# Side-chain swaps in a minibinder against a ribonuclease P protein

The target is the protein component of ribonuclease P from Halorhodospira, part of the enzyme that matures the 5′ ends of transfer RNAs. Its binding site spans helices, strands and loops, with hydrophobic side chains set among many arginines and lysines. All structures and effects described here are model predictions, and none has been tested by experiment.

Target sequence: MSADERFPRGARLLRRREFEGVLRAPEWRTANRYFRVSARQNQCGRPRLGLAVPKRVLRLAIQRHRVKRIIRESFRVRQGGLPDHDFVVGVRGAVAEADNATLFSALEELWAHARGRPCDGS

Starting binder, 82 residues: QNLSDEEKQAVIDLFTEFMAEMEAEAEENGELDEDVFQEMLDRYASTLTFLDENGAEDQSGPLFEAASEFFDFEGEEDEEEQ

Folding the sequences together gives this model.
Amino acid sequence: MSADERFPRGARLLRRREFEGVLRAPEWRTANRYFRVSARQNQCGRPRLGLAVPKRVLRLAIQRHRVKRIIRESFRVRQGGLPDHDFVVGVRGAVAEADNATLFSALEELWAHARGRPCDGS
Amino acid sequence: QNLSDEEKQAVIDLFTEFMAEMEAEAEENGELDEDVFQEMLDRYASTLTFLDENGAEDQSGPLFEAASEFFDFEGEEDEEEQ
């Protein structure tokens, strides 16, 4: 029984090597006003999440914790419908002025885009 | 092996200098935008590739720590608590 089958209370996060792999060789990218995602297919049979939050976008620790928590929560809720990809999510400057509802809606757009990826041999 | 310990440290130092210069320039211009952070991440990725190609995979941890001065990566706790 693999350790990867623990019943999650939170999102499955990328280990450093997997995170680095997405940065070195993303297969696709998308963005909206608040977030960017780079992603690639994986071989582990489930979606995984990594974060890259520039400290200069959110200079206070509490701001970074807030945004990281929102991203993890959104991913945790939606991961059952996502393709088996490794996702690295970054933030854009507009997040500093956005309320939680706006950020959750923006993440939903990213997840919807991920689900809309062609799967029929591409 | 292709790199000495001094050369490995120099790679980390040069990477850190590049990140700091990019970030400082963007902040001074009031333009902390997508292109700057993507360039910084691209430099991180290319530095990882350079280390790998030169038999210095053992430096990926130190490089990650250096990059963590500029990016709050997955699950990293911020040390600037109030």

The binder meets the site with three helices and a short strand, which pairs with the target's backbone at L51 and V53. Each mutant is compared with the parent, meaning the best design so far. Swaps always refer to binder residues.

## Helix 2 and the C-terminal segment

The mutant carrying A45S, in helix 2, is predicted to underperform the parent. Serine lies against the target's L23 and R24, as alanine does, but the binder's nearby L41 loses contact with target A52. A hydroxyl is probably a poor match for this largely nonpolar spot, where it must shed water without gaining a hydrogen bond to the target.

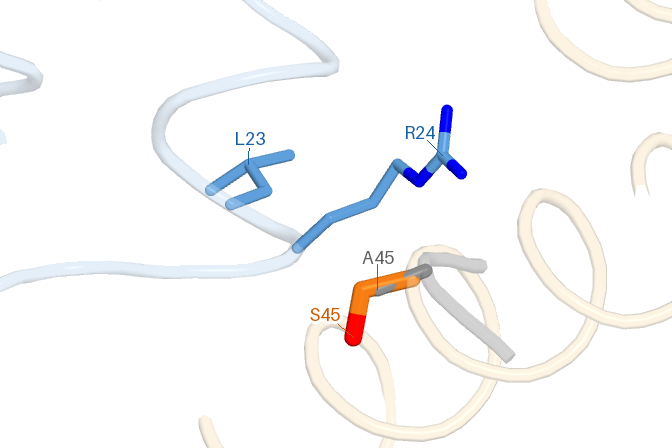
A45S beside target L23 and R24, with the old side chain gray, the new one orange and target residues blue, as in all the close-ups. In every panel, a dashed line is a polar contact in that particular model; only those that persist from model to model count as bonds in the text.

Versus the parent, the strand swap E74D is expected to bind about equally well. Glutamate rests on the target's L51 and shares a backbone hydrogen bond with it, whereas the shorter aspartate only grazes target K68. The contacts do not explain why this loss costs so little. The parent is retained.

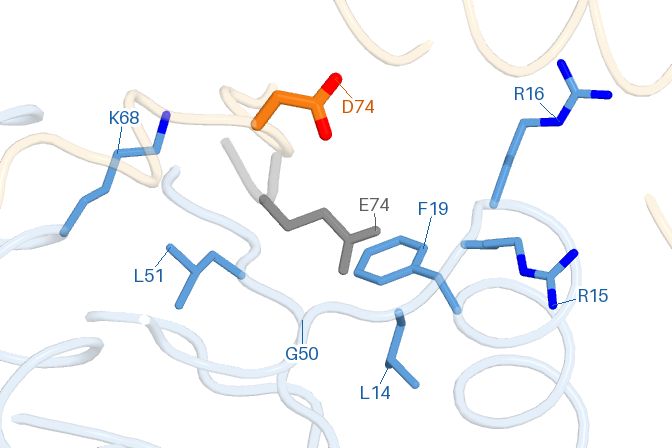
E74D with target residues including F19, L51 and K68.

What D78R does, in the model, is leave binding much as it was. Neither side chain holds a steady target contact from this position in the binder's tail, which may explain why a charge reversal is tolerated. Elsewhere, binder Q38 gains a hydrogen bond to target R36 and binder D72 stops leaning on target K55. The swap is not kept.

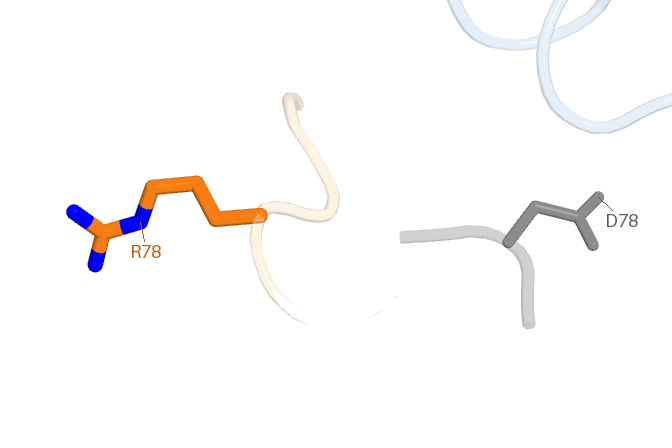
D78R, with the old binder laid onto the new pose and no target residue near enough to draw.

Together, T49K, F70N and F73V are predicted to be highly detrimental to binding, and the mutant cannot be placed reliably on the target. In the parent, T49 of helix 2 hydrogen-bonds to target R24, F70 of helix 3 makes a backbone hydrogen bond with target K55, and the strand's F73 covers target F19 and A52. Lysine could repel R24, and the other swaps remove aromatic bulk, but their separate costs are unknown.

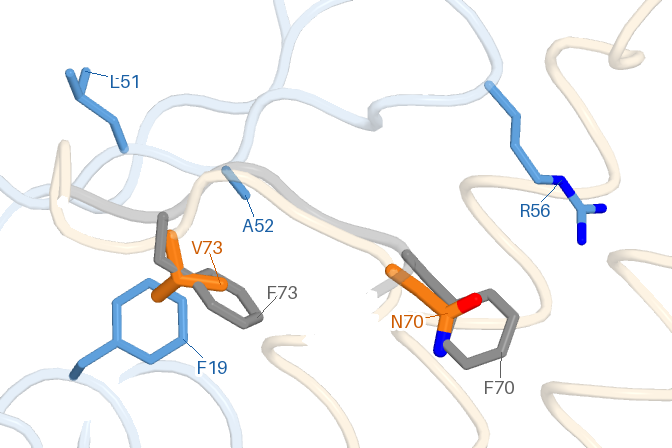
F73V and F70N with target F19, L51, A52 and R56.

## Helix 1, helix 3 and the hydrophobic patch

E23H, in helix 1, leaves the design a much weaker predicted binder. Histidine still touches the target's R56 but gives up the glutamate's salt bridge, and binder L32 also loses contact with that arginine. New salt bridges from binder D78 to target K68 and R72 do not compensate. R56 appears to need a negative partner here, which a mostly neutral histidine cannot supply.

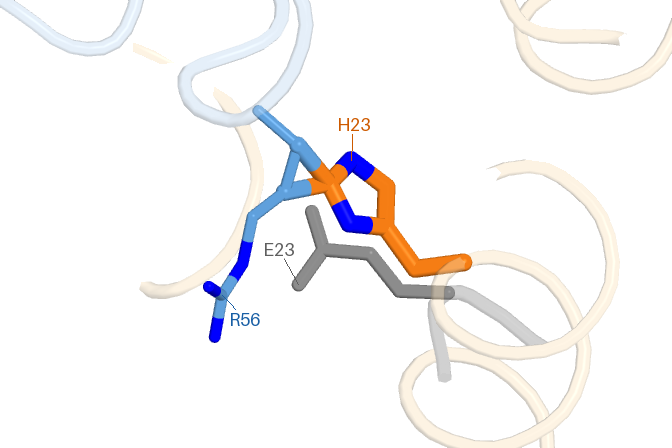
E23H beside target R56.

Against the parent, the S60Q mutant roughly ties on predicted affinity and is not carried forward. Serine in helix 3 hydrogen-bonds to the target's R16, while glutamine merely brushes target R24. Binder Y44 also gains packing against target E20. Either the serine's bond contributes little, or the new packing offsets its loss.

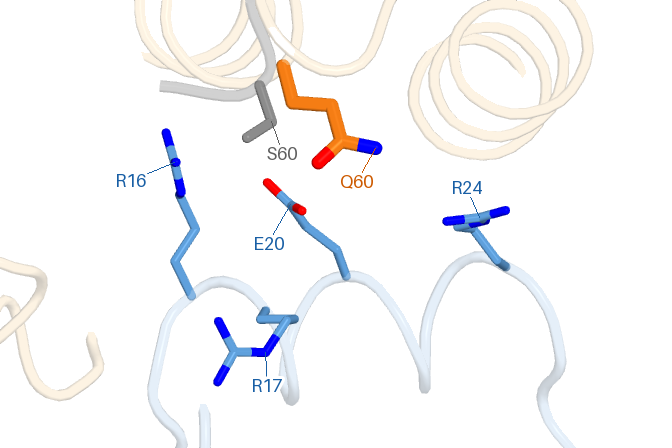
S60Q with target R16, R17, E20 and R24.

The binder carrying S68N, F73W and E77Y is predicted to fall far short of the parent. Asparagine in helix 3 keeps the backbone hydrogen bond to target K55, tryptophan still covers target F19 and A52, and tyrosine in the tail adds only a glancing contact with target L14.

Around them, binder L41 and F71 both lose target A52, binder L32 moves from target R56 to V57, and binder E34 and Q38 gain hydrogen bonds to target R36. The larger ring at position 73 may crowd its neighbors away from A52, although this mutant does not isolate it.

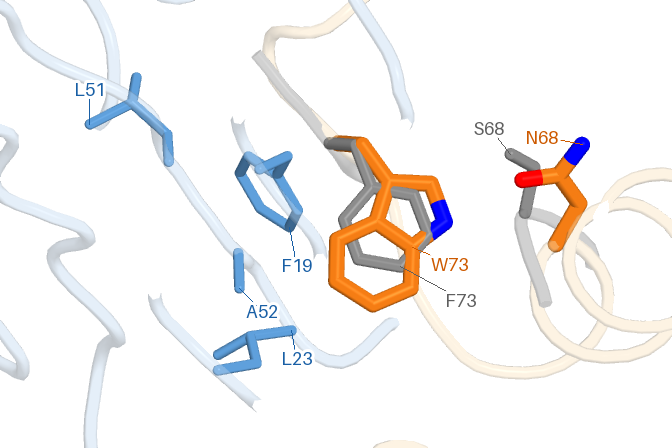
F73W and S68N with target F19, L23, L51 and A52.

Versus the parent, L41W in helix 2 is expected to bind far worse. Leucine contacts the target's A52, and tryptophan reaches L23 and V88 as well. However, binder A45 and T49 both lose target R24, and binder E23 loses its salt bridge to target R56, while binder E74 gains one to target R12. The bulky ring plausibly shifts the helices from their seats, so extra contact at one residue need not improve the interface.

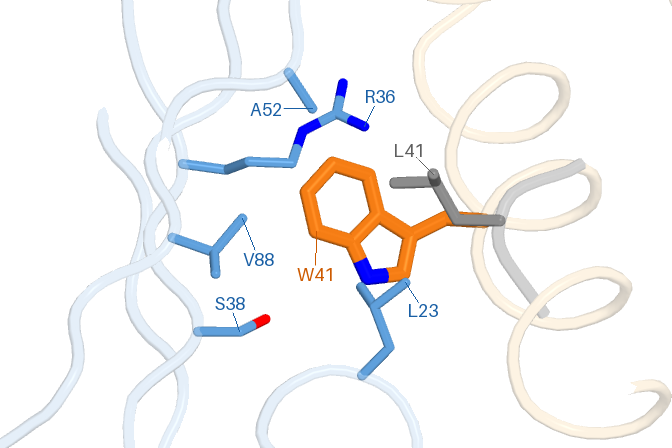
L41W among target L23, R36, S38, A52 and V88.

## The charged margins of the site

What E34D does, according to the model, is boost binding. At the start of helix 2, glutamate makes only marginal contact with the target's R36, whereas aspartate lies against both R36 and R92 and forms salt bridges with them. The charge is unchanged, so the shorter side chain probably places the carboxylate better. Binder D72 loses its packing against target K55, but this mutant becomes the parent.

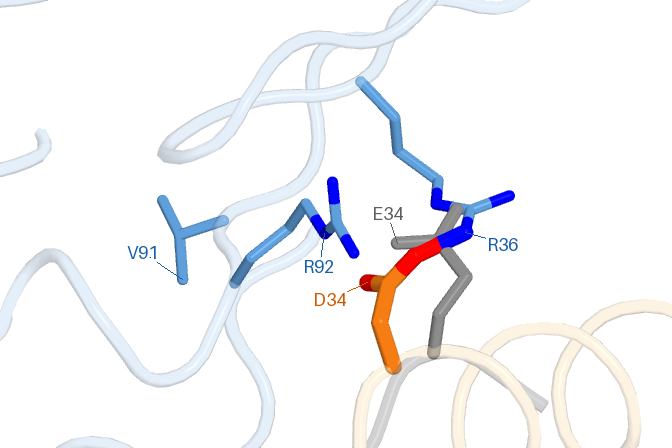
E34D with target R36, V91 and R92.

The combination of F70Y, D72R and E74Y is predicted to be strongly detrimental. In the current parent, the strand's D72 forms salt bridges with target R64 and K68, and its E74 with target K68 and R72. All three new residues keep their backbone hydrogen bonds, and Y74 lies on target L51, V53 and K68, but those salt bridges vanish and R72 of the binder brings a like charge close to target R64.

The binder also shifts, separating its D34 from the salt bridge with target R36 and its F71 from target A52. Backbone pairing apparently cannot make up for mismatched charge.

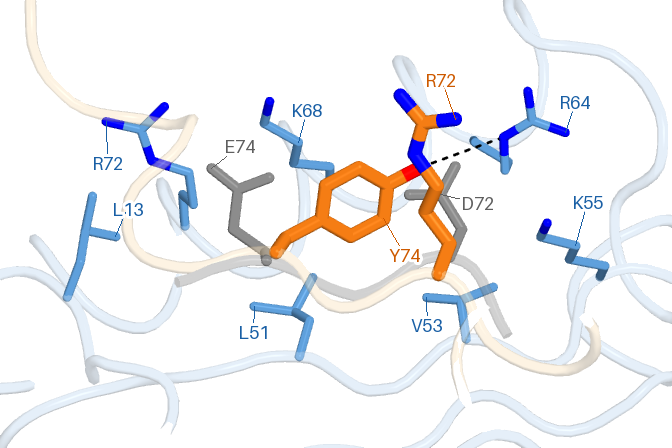
E74Y and D72R with target residues including L51, V53, R64, K68 and R72.

D34F, T49N and S60H together leave a far weaker binder in the prediction, with no dependable bound arrangement. The parent uses these positions for salt bridges to target R36 and R92, a hydrogen bond to target R24, and hydrogen bonds to target R16, respectively. Phenylalanine cannot replace the aspartate's charge, which is a plausible cause, though the other swaps may contribute.

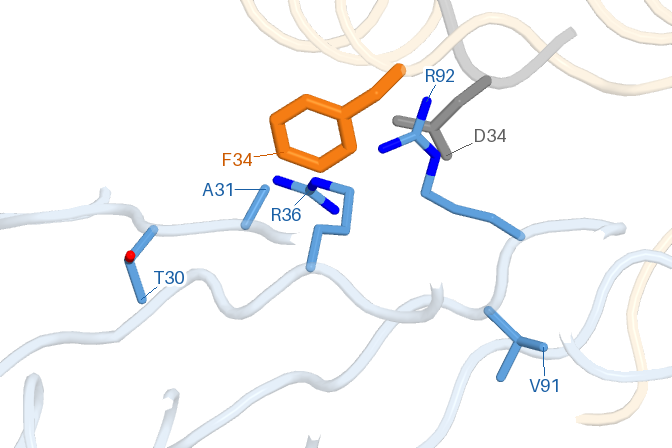
D34F with target residues including R36, V91 and R92.

Against the parent, the mutant with S60L, S68Q and D72W loses heavily on predicted affinity. Leucine gives up the hydrogen bonds to target R16 and only skims R16 and E20, while glutamine preserves the backbone bond to target K55. Tryptophan stays paired with the target's V53 backbone and rests on R64, but cannot form salt bridges with R64 or K68. Binder A45 also loses target L23, and binder F71 loses target A52. The missing charge is a likely factor, but is not isolated here.

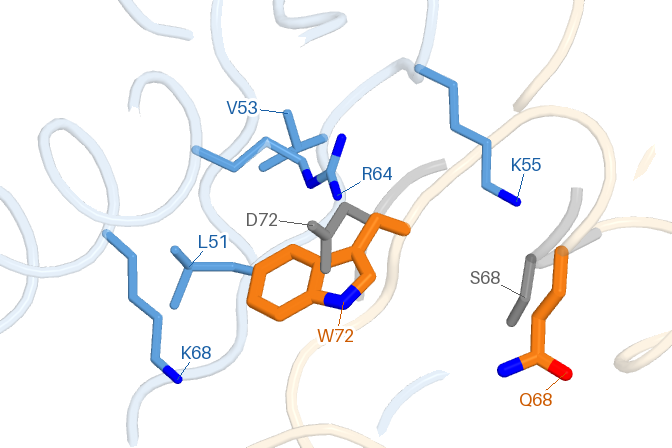
D72W and S68Q with target L51, V53, K55, R64 and K68.

## The strand and its surroundings

The binder carrying G75F, in the loop after the strand, is predicted to roughly match the parent. Glycine scarcely reaches the target's L13 and L14, whereas phenylalanine spreads over L14, R15, R16 and F19. Binder D72 also regains contact with target K55. These added contacts bring no clear benefit, for reasons they do not reveal, and the parent is unchanged.

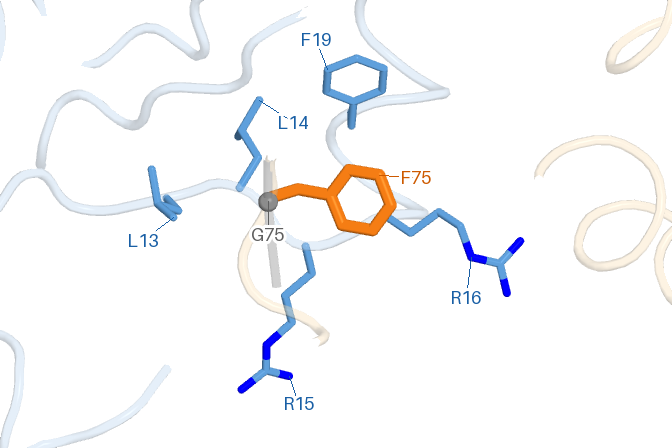
G75F with target L13, L14, R15, R16 and F19.

Versus the parent, D72M is expected to bind much worse, and the model finds no trustworthy placement for it. Methionine could in principle still pair with the target's V53 backbone, but has no charge to offer R64 and K68. As a single swap, it suggests that the aspartate side chain helps anchor the strand.

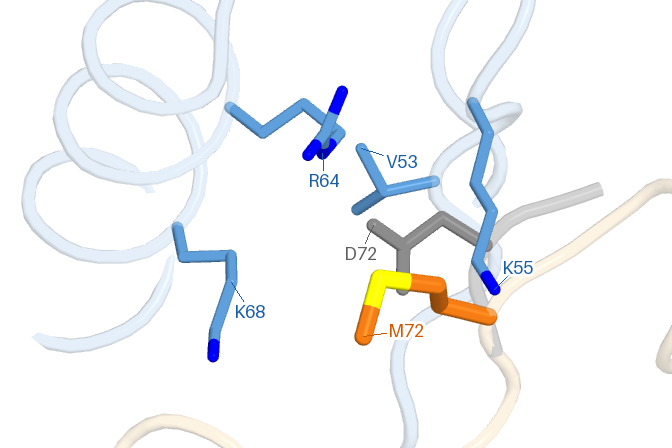
D72M with target V53, K55, R64 and K68.

What D72R does on its own is sharply reduce predicted binding, again leaving the position of the binder uncertain. Arginine removes the same salt bridges and would put positive charge beside the target's R64 and K68. This swap could by itself account for the outcome of the earlier triple mutant containing it. Since neutral methionine also fares badly, loss of the carboxylate seems sufficient even without repulsion.

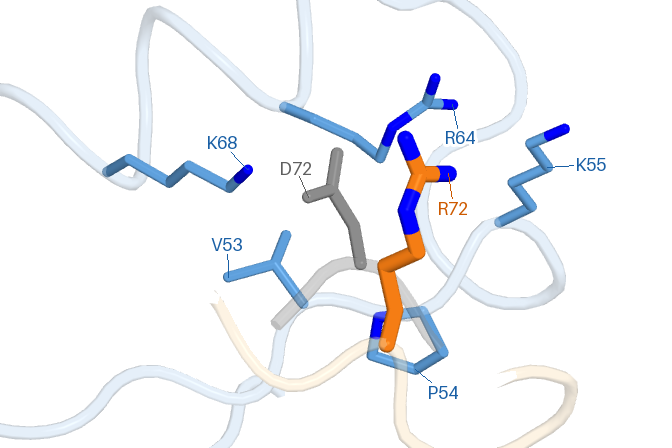
D72R with target V53, P54, K55, R64 and K68.

For binding to the target, T49D, F64M and G75F together are predicted to be beneficial. In helix 2, D49 turns the hydrogen bond with target R24 into a salt bridge. In helix 3, M64 keeps the phenylalanine's contact with target R16 and also reaches F19. F75 covers target R15, R16 and F19, and binder E74 gains packing against target R72.

G75F alone is about neutral, so the gain probably involves one or both of the other swaps, perhaps in cooperation with it. All three are carried into the new parent.

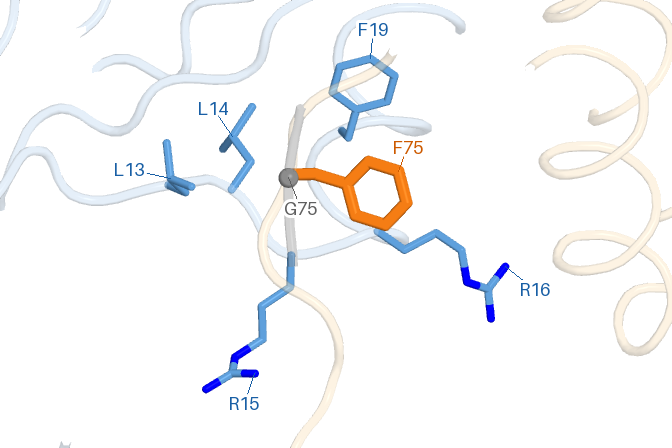
G75F in the triple mutant, with target L13, L14, R15, R16 and F19.

F71W, D72L and D78Q leave the design a much weaker predicted binder, without a reliable docked structure. In the parent, the strand's F71 sits on target A52 and P54, D72 bridges target R64 and K68, and the tail's D78 now forms a salt bridge with target R15. The swaps enlarge the ring and remove both charges. Losing D72 may be enough, given the single swaps there, so the other two cannot be judged.

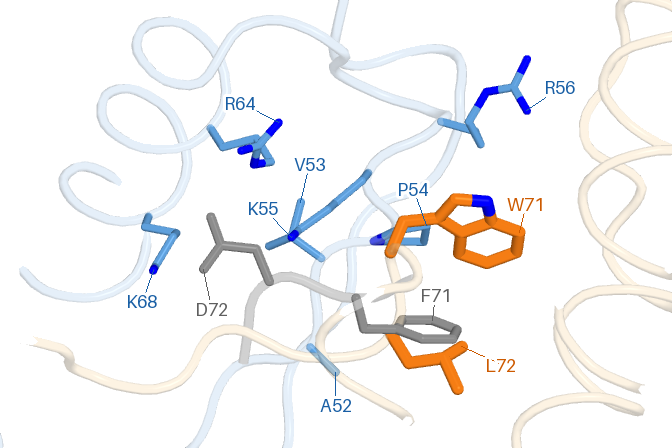
D72L and F71W, laid onto the earlier design's pose, with target residues including A52, P54, R64 and K68.

## The complex and the target's preferences

The best design carries E34D, T49D, F64M and G75F. It is predicted to bind better than the starting binder, and its interface is modelled with confidence.

Final binder: QNLSDEEKQAVIDLFTEFMAEMEAEAEENGELDDDVFQEMLDRYASTLDFLDENGAEDQSGPLMEAASEFFDFEFEEDEEEQ

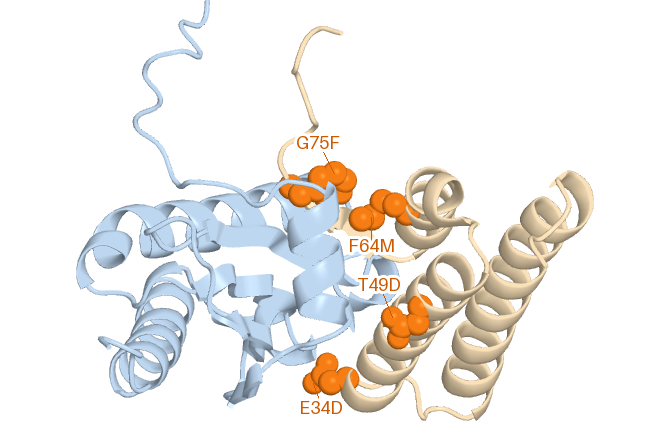
The final complex, with the target pale blue, the binder pale orange and the side chains that differ from the start as orange spheres.

The predictions favor a binder that meets this basic surface with well-placed carboxylates. Single swaps support D72 against target R64 and K68, E23 against target R56, and aspartate over glutamate at position 34, facing target R36 and R92. Binder D49 suits target R24, although its evidence comes from a combination.

Between these charges, the favored design pairs its strand with the target's L51 and V53 and fits nonpolar side chains closely: binder A45 on target L23 and R24, binder F71 and F73 around target A52, and binder M64 and F75 by target R16 and F19. Positions 60, 74 and 78 each tolerate the single swap tried there.

The predictions argue against neutral or positive residues at position 72, histidine at 23, serine at 45 and tryptophan at 41. They favor added bulk only where the surrounding salt bridges and packing stay in place.